Q: A tyrosine sits in a loop at the binding site of this target, a bacterial protein annotated as "phosphohistidine". Our binder has 84 residues.

Target: MRTLYLVRHAKSSWTDSSLADHERPLNKRGQRDAPAMGQRLAGRKIKIDAIWSSTALRAVQTAELLAPPLKVSRKLIEQHERLYTSSIEDLFSEVTTCSDKIKALLVIGHNPVITDFADLLIDHHHAPEIIQIPTCGIVALEFQCSSWQQIKYNTAHLIFFDYPKKSSP

Starting binder: DDDDDDALAAAAMRELRRFLEHIALMLTPKAIVRFFRRLSRRYREAGEADDGDVARMERYALRYMKKRLSKADYREVRALLAER

The predicted pose of the binder on its target:
Amino acid sequence: MRTLYLVRHAKSSWTDSSLADHERPLNKRGQRDAPAMGQRLAGRKIKIDAIWSSTALRAVQTAELLAPPLKVSRKLIEQHERLYTSSIEDLFSEVTTCSDKIKALLVIGHNPVITDFADLLIDHHHAPEIIQIPTCGIVALEFQCSSWQQIKYNTAHLIFFDYPKKSSP
Amino acid sequence: DDDDDDALAAAAMRELRRFLEHIALMLTPKAIVRFFRRLSRRYREAGEADDGDVARMERYALRYMKKRLSKADYREVRALLAER
């Protein structure tokens, strides 16, 4: 069994137009939402073995705010440049390189790629289409495989889809 | 590559080609069509593709898949795309 948590970074700031895109930080809403969503994940009693983040500041900050409620050491947060500008197939390829010692991986990326990736992985016989992952939204996927190299499109079981404004978790 | 400034649909076509080349043949017919519709909808809503552009994308995708999918899967893709 392998569990993949796909996260869109929390809400970012547009107030400083002099910053390059990858330098944009979280705004106040993002700073509140990320720890709140971390607490929600902790309430599900899930264990995260590693966090992979896009190198964009907003994604790194999301990872850093999610980790404490989940009791994930900062050492388990890895920054991956390919998560910042990746295509769907690059993201898939990156996940297949994950060490098999990691049973539960959390990946923080960007729309539209992170949403499209989640939707393409899901076996939709019993799960709805995922149209859009909101900022700090989390899609939890389970693969019935013994290695990350064995994951396939259209095979994941959707465990949950949660996000900050969801009124009924 | 012919210096045409009609680049409005170029991004949509590039993304479609990447999908077809790297992902589509690993999917069920239903998943292929669902992603095609998601892609078309995204670019249409962004004003980056019109109905003619989407028709062109569909023809390209069908030609690509006809050569590479089983006959049964190709027929299913065609049938699903014809649905409204």

What is the evidence?

A: Every structure and effect here is computed, and none rests on binding measurements. Each variant changes the reference, meaning the best binder so far.

Q: Would a variant with Ile23 to Thr, Arg34 to His, Phe35 to Met and Arg41 to Lys beat the starting binder?

A: Probably not; it is predicted to fall far short, with no reliable pose. Originally, Ile23 in helix 1 and Phe35 in helix 2 cover the target's hydrophobic Ile88 and Leu120, while Arg34 and Arg41 pair with its Asp119 and Glu129. No single change can be blamed.

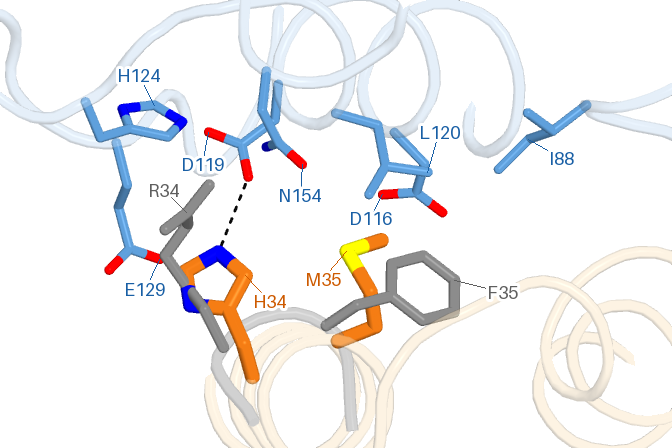
Arg34 to His and Phe35 to Met near target Ile88, Asp119, Leu120 and His124, with old side chains gray, new ones orange and target residues blue. In every panel, a dashed line is a polar contact in that particular model; the discussion ignores those that don't recur across predictions.

Q: How does Ile23 to Thr alone affect the bound state?

A: It is predicted to stabilise it, and becomes the reference. The smaller, more polar threonine stays against the target's Tyr153 but leaves its Ile88 and Leu120. Those contacts don't explain the gain, though the earlier drop evidently needed more than this change.

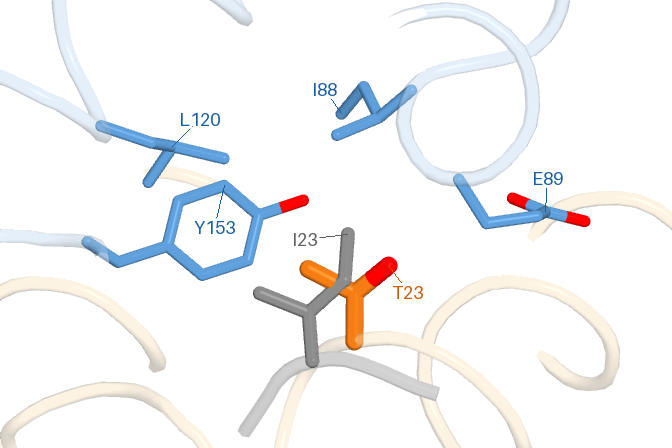
Ile23 to Thr near target Ile88, Leu120 and Tyr153.

Q: Do His22 to Tyr and Leu27 to Ser cost us any binding?

A: Yes, the predicted loss is large, and the pose is uncertain. His22, in helix 1, lies against the target's Glu89; Leu27, in the following loop, covers its Leu120 and Tyr153. Serine may leave that hydrophobic patch bare, or tyrosine may crowd its neighbours.

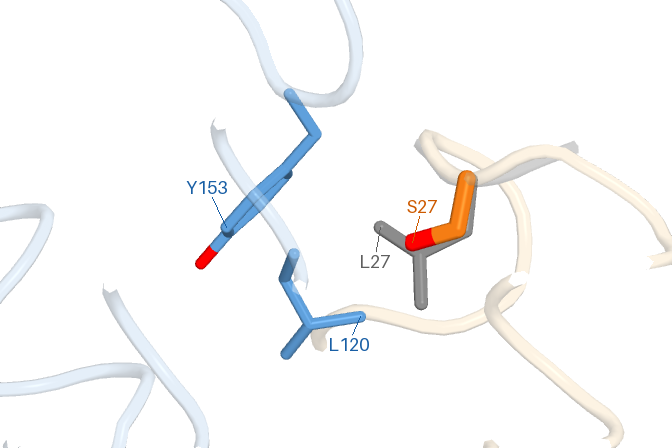
Leu27 to Ser near target Leu120 and Tyr153.

Q: Do Met26 to Phe and Arg34 to Lys make the association less stable?

A: Yes, much less in the prediction, which finds no dependable pose. Met26, ending helix 1, rests on the target's Tyr153, where a rigid ring might fit poorly. Arg34 pairs with the target's Asp119 and hydrogen-bonds to its His124, which lysine might not manage simultaneously.

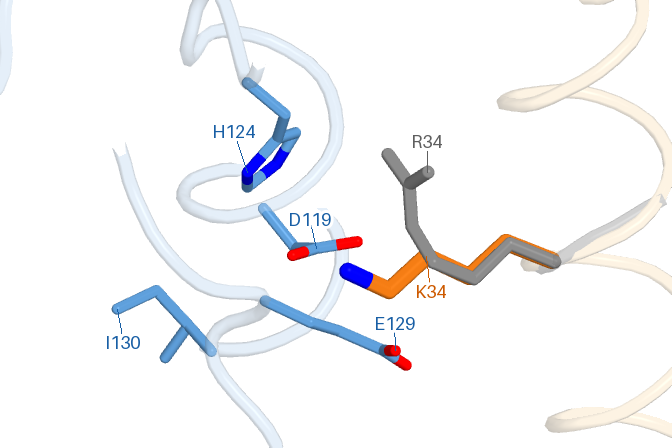
Arg34 to Lys, laid onto the earlier pose, near target Asp119, His124 and Glu129.

Q: Consider Thr28 to Pro with Phe35 to Tyr. Is binding raised, lowered or preserved?

A: Raised, by prediction, and both changes join the reference. Loop position 28 still touches the target's Asn154, and the ring at 35 still meets its Ile88, Asp116 and Leu120. Proline may stiffen the loop, and a hydroxyl may suit the partly polar surface, but their effects aren't separated.

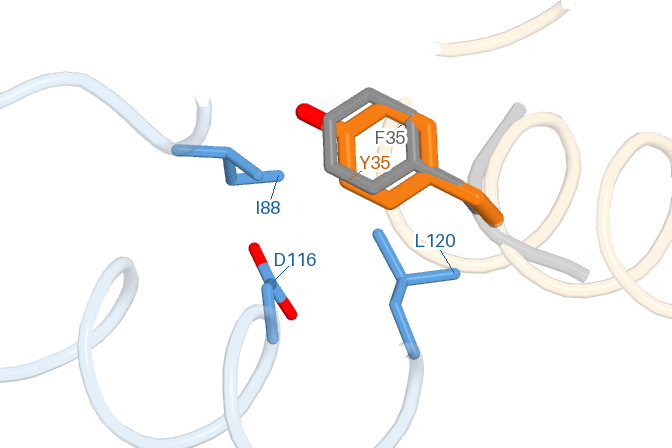
Phe35 to Tyr near target Ile88, Asp116 and Leu120.

Q: Would Arg42 to Glu outdo the reference?

A: Probably not; predicted binding is far worse, without a trustworthy pose. Arg42, in helix 2, lies on the target's Pro112 and forms a salt bridge with its Asp116. Reversing the charge probably turns attraction into repulsion.

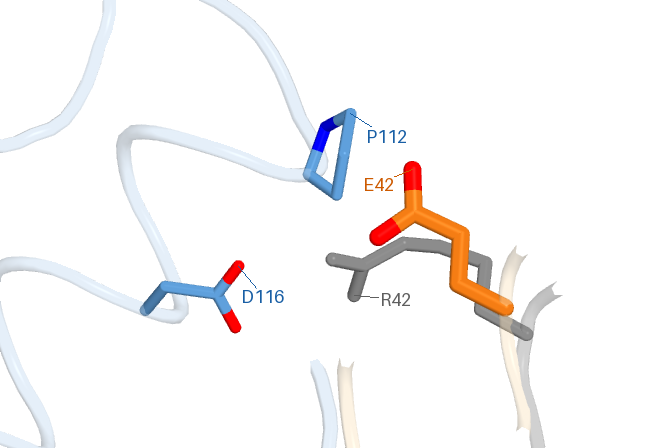
Arg42 to Glu near target Pro112 and Asp116.

Q: What do Arg18 to Lys and Phe19 to Tyr, in helix 1, do to the bound state?

A: They are predicted to destabilise it greatly. Arg18 only grazes the target's Ser87 and Glu89, whereas lysine pairs with its Asp90. The ring at 19 shifts from brushing the target's Leu120 to brushing its Ile88. These contacts don't account for the drop.

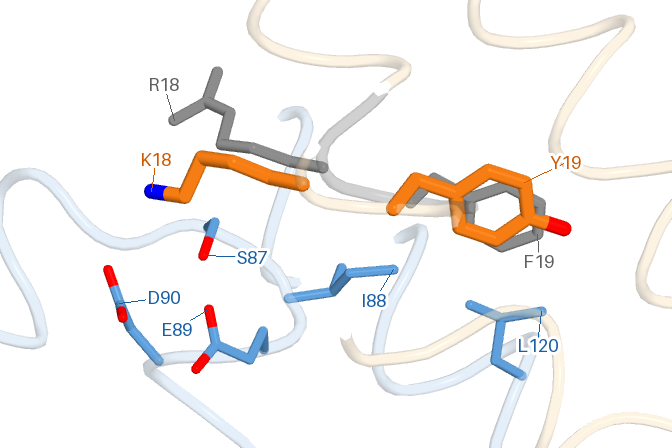
Arg18 to Lys and Phe19 to Tyr near target Ser87, Ile88, Glu89, Asp90 and Leu120.

Q: Is there a cost to Arg38 to Lys, in helix 2?

A: Yes, a large predicted one. Arginine pairs with the target's Asp116 and Glu129 and hydrogen-bonds to the backbone of its Ile130 and Ile131. Lysine pairs with Asp116 and Asp119 but loses the rest. Charge alone seems insufficient: arginine's broad guanidinium group can reach partners in several directions.

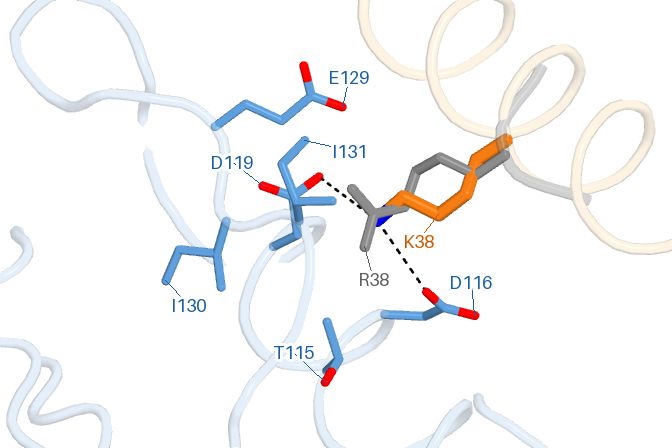
Arg38 to Lys near target Asp116, Asp119, Glu129, Ile130 and Ile131.

Q: Do Leu27 to Val and Ala31 to Gly weaken the association?

A: No, it is predicted to become more stable, so both are kept. Valine still covers the target's Leu120 and Tyr153, and position 31, in helix 2, still skims Leu120. The smaller residues may let the binder settle differently: its Phe19 now packs against Leu120, its Tyr35 leaves that residue, and its Arg38 gives up the backbone hydrogen bonds.

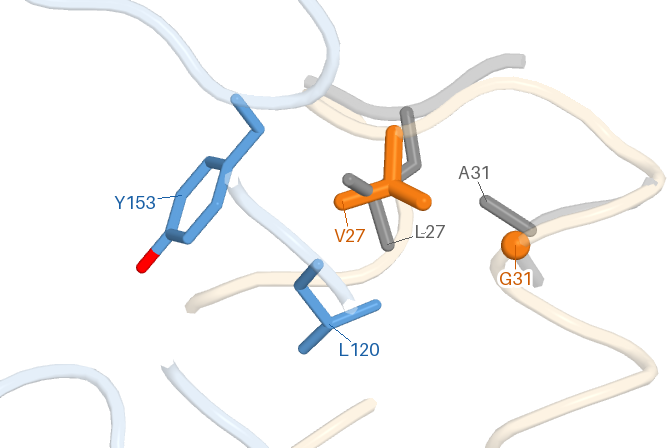
Leu27 to Val and Ala31 to Gly near target Leu120 and Tyr153.

Q: Does Arg38 to Ser raise, lower or preserve binding?

A: It lowers predicted binding sharply. Arginine here bridges the target's Asp116, Asp119 and Glu129; short, neutral serine only hydrogen-bonds to Asp116. The binder's Arg34 picks up Glu129, apparently without compensating.

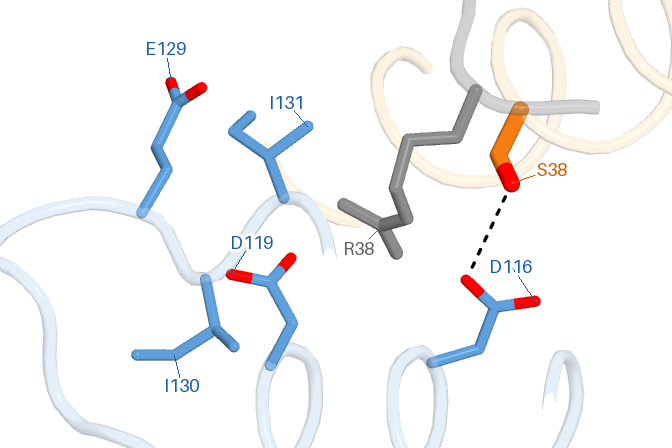
Arg38 to Ser near target Asp116, Asp119 and Glu129.

Q: Would Phe19 to Val with Arg41 to Ile bind better than the reference?

A: Probably not; it is expected to be far worse. Valine loses phenylalanine's packing on the target's Leu120 and merely grazes its Ile88. Arg41, in helix 2, only brushes the target's Ile131, and isoleucine holds no contact. The missing ring is the likelier cause, though it isn't isolated.

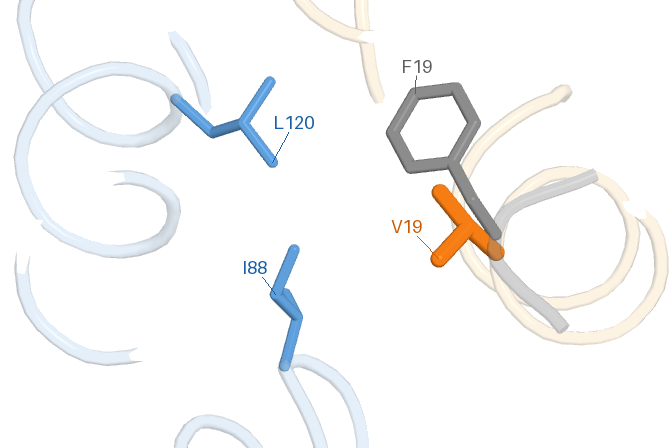
Phe19 to Val near target Ile88 and Leu120.

Q: How does the bound state respond to Met26 to Leu and Lys30 to Glu?

A: It is stabilised in the model, and both carry forward. Leucine rests on the target's Tyr153 as methionine does, perhaps with less flexibility to lose. Position 30, in helix 2, has no lasting target contact either way, so the cause remains open.

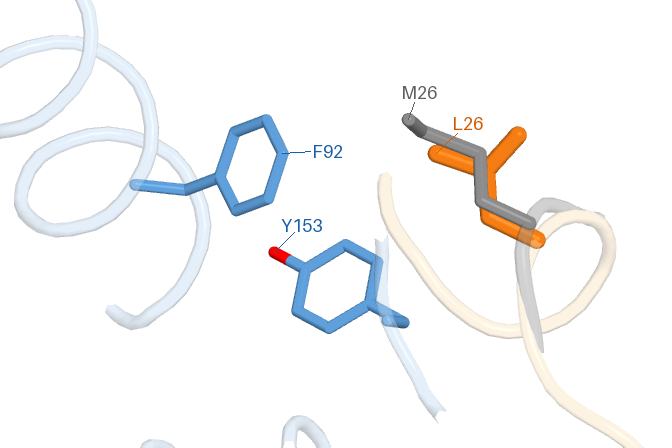
Met26 to Leu near target Phe92 and Tyr153.

Q: Do we lose anything with Leu26 to Gln, Val27 to Ile, Arg38 to Glu and Arg42 to Asp?

A: Yes, much of the predicted binding, along with any reliable pose. Both residues resting on the target's Tyr153 change, and acids replace the arginines that pair with its Asp116. Repulsion would fit the earlier results at 38 and 42, but the changes can't be disentangled.

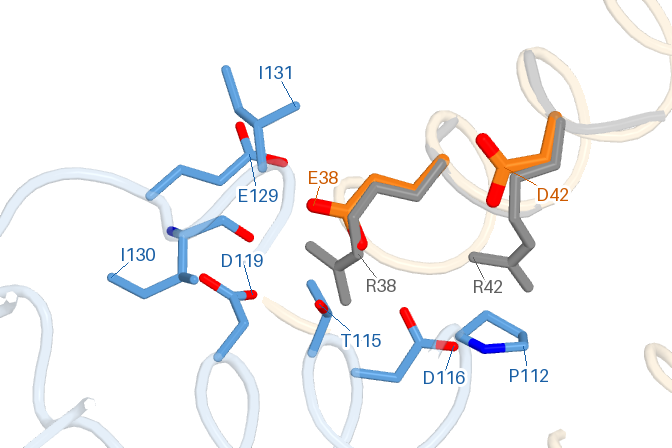
Arg38 to Glu and Arg42 to Asp, laid onto the earlier pose, near target Pro112, Asp116, Asp119 and Glu129.

Q: Do Ala7 to Gly and Lys66 to Arg loosen the association?

A: No, predicted stability is about the same, and the reference stands. Neither position, in the N-terminal loop and helix 3 respectively, steadily touches the target before or after.

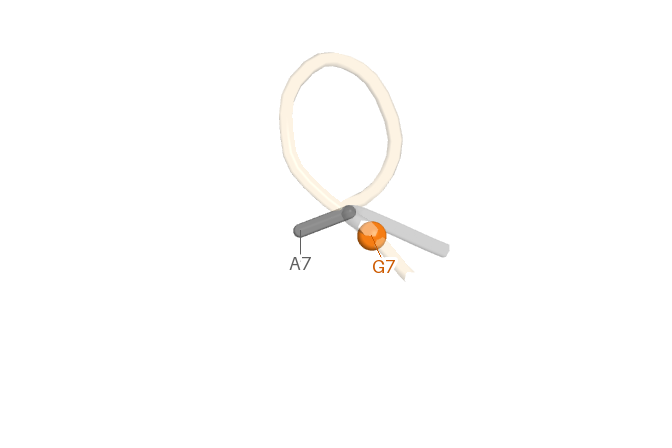
Ala7 to Gly, with no target residue close enough to draw.

Q: Consider Met65 to Leu with Lys66 to Arg. Which way does binding go?

A: It is preserved in the prediction, and neither is adopted. Both are conservative changes in helix 3, off the interface.

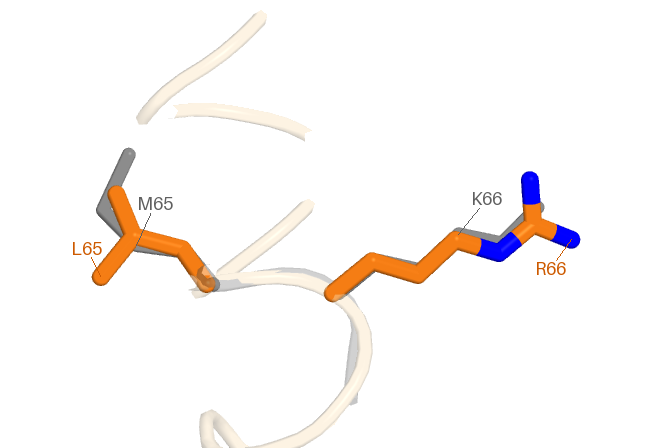
Met65 to Leu and Lys66 to Arg, with no target residue close enough to draw.

Q: Would Asp2 to Tyr, Ala9 to Gly, Ala11 to Pro and Arg78 to Lys beat the reference?

A: Most likely, by prediction, and this becomes the reference. None of these positions, in the N-terminal loop and helix 4, holds a target contact. However, the binder's Asp3 now pairs with the target's Arg8 and hydrogen-bonds to its Gln132, while the binder's Asp5 meets the target's Lys11. Glycine and proline may redirect the acidic tail toward these basic residues.

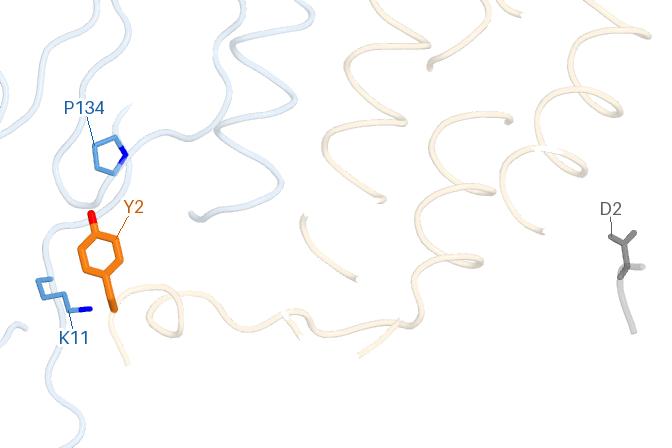
Asp2 to Tyr, with the old binder laid onto the new pose, near target Lys11 and Pro134.

Q: What is the impact of Arg41 to Gln on the bound state?

A: It is predicted to be essentially unaltered, so the reference stays. Neither side chain holds a steady target contact, suggesting this arginine is dispensable here.

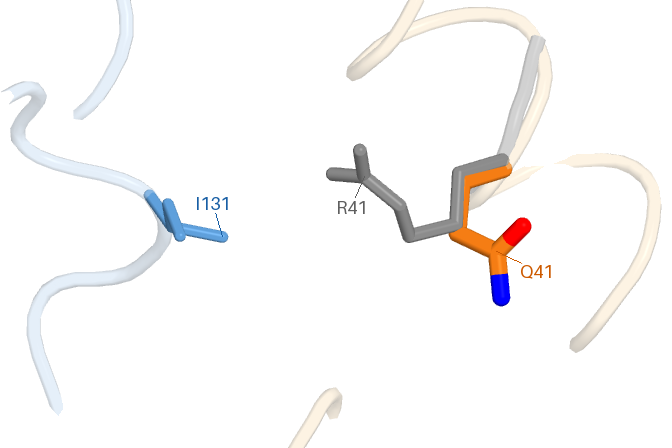
Arg41 to Gln near target Ile131.

Q: Do the reversions Tyr2 to Asp and Pro28 to Thr cost anything?

A: No, predicted binding holds, and the reference stays. Asp2 pairs with the target's Arg29 and hydrogen-bonds to its Arg8 and Thr135, where tyrosine holds nothing. However, the binder's Asp3 loses Arg8, so the tail may simply trade contacts. Position 28 touches the target's Asn154 either way.

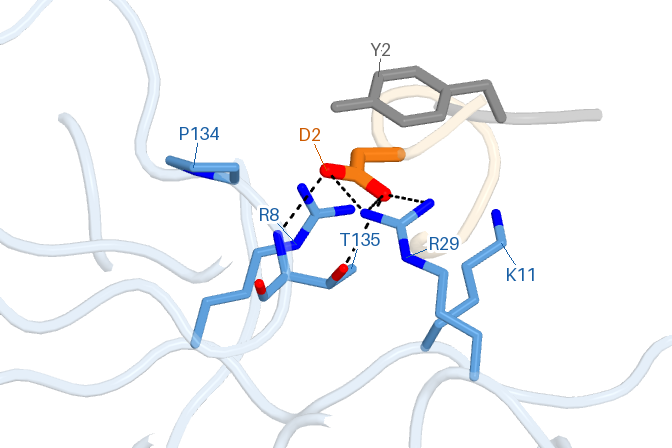
Tyr2 to Asp near target Arg8, Arg29, Pro134 and Thr135.

Q: Which design is best overall?

A: The variant that introduces Tyr2, Gly9, Pro11 and Lys78. It is predicted to bind far better than the start, with a confidently modelled interface.

Its sequence: DYDDDDALGAPAMRELRRFLEHTALLVPPEGIVRYFRRLSRRYREAGEADDGDVARMERYALRYMKKRLSKADYREVKALLAER

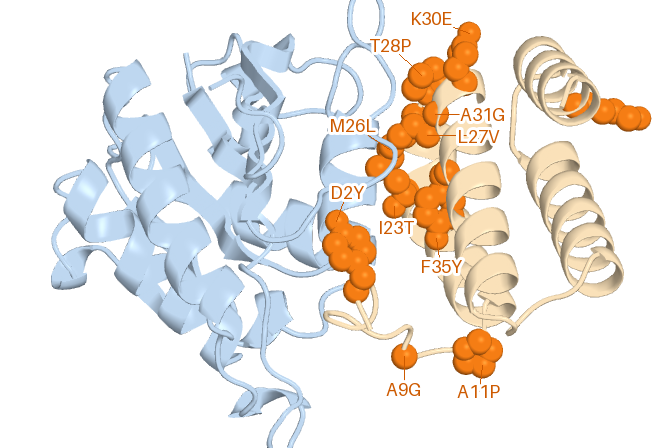
The final complex, with the target pale blue, the binder pale orange and side chains that differ from the start as orange spheres.

Q: What does this target want from a binder?

A: The predictions favor arginines at binder positions 38 and 42, facing the acidic patch around the target's Asp116. They also favor keeping Arg34 for its Asp119 and Arg18 for its Glu89 and Asp90, though neither is changed alone.

Against the target's Leu120 and Tyr153, they favor Phe19 and the compact Thr23, Leu26 and Val27, with Tyr35 on its Ile88. The acidic tail suits a basic pocket, where the binder's Asp3, Asp5 and Asp6 meet the target's Arg8, Lys11 and Arg58.

Binder positions 41, 65 and 66 appear tolerant. The predictions argue against acids facing Asp116, against lysine or serine at 38 and, less certainly, against losing the ring at 19 or the hydrophobic side chain at 27.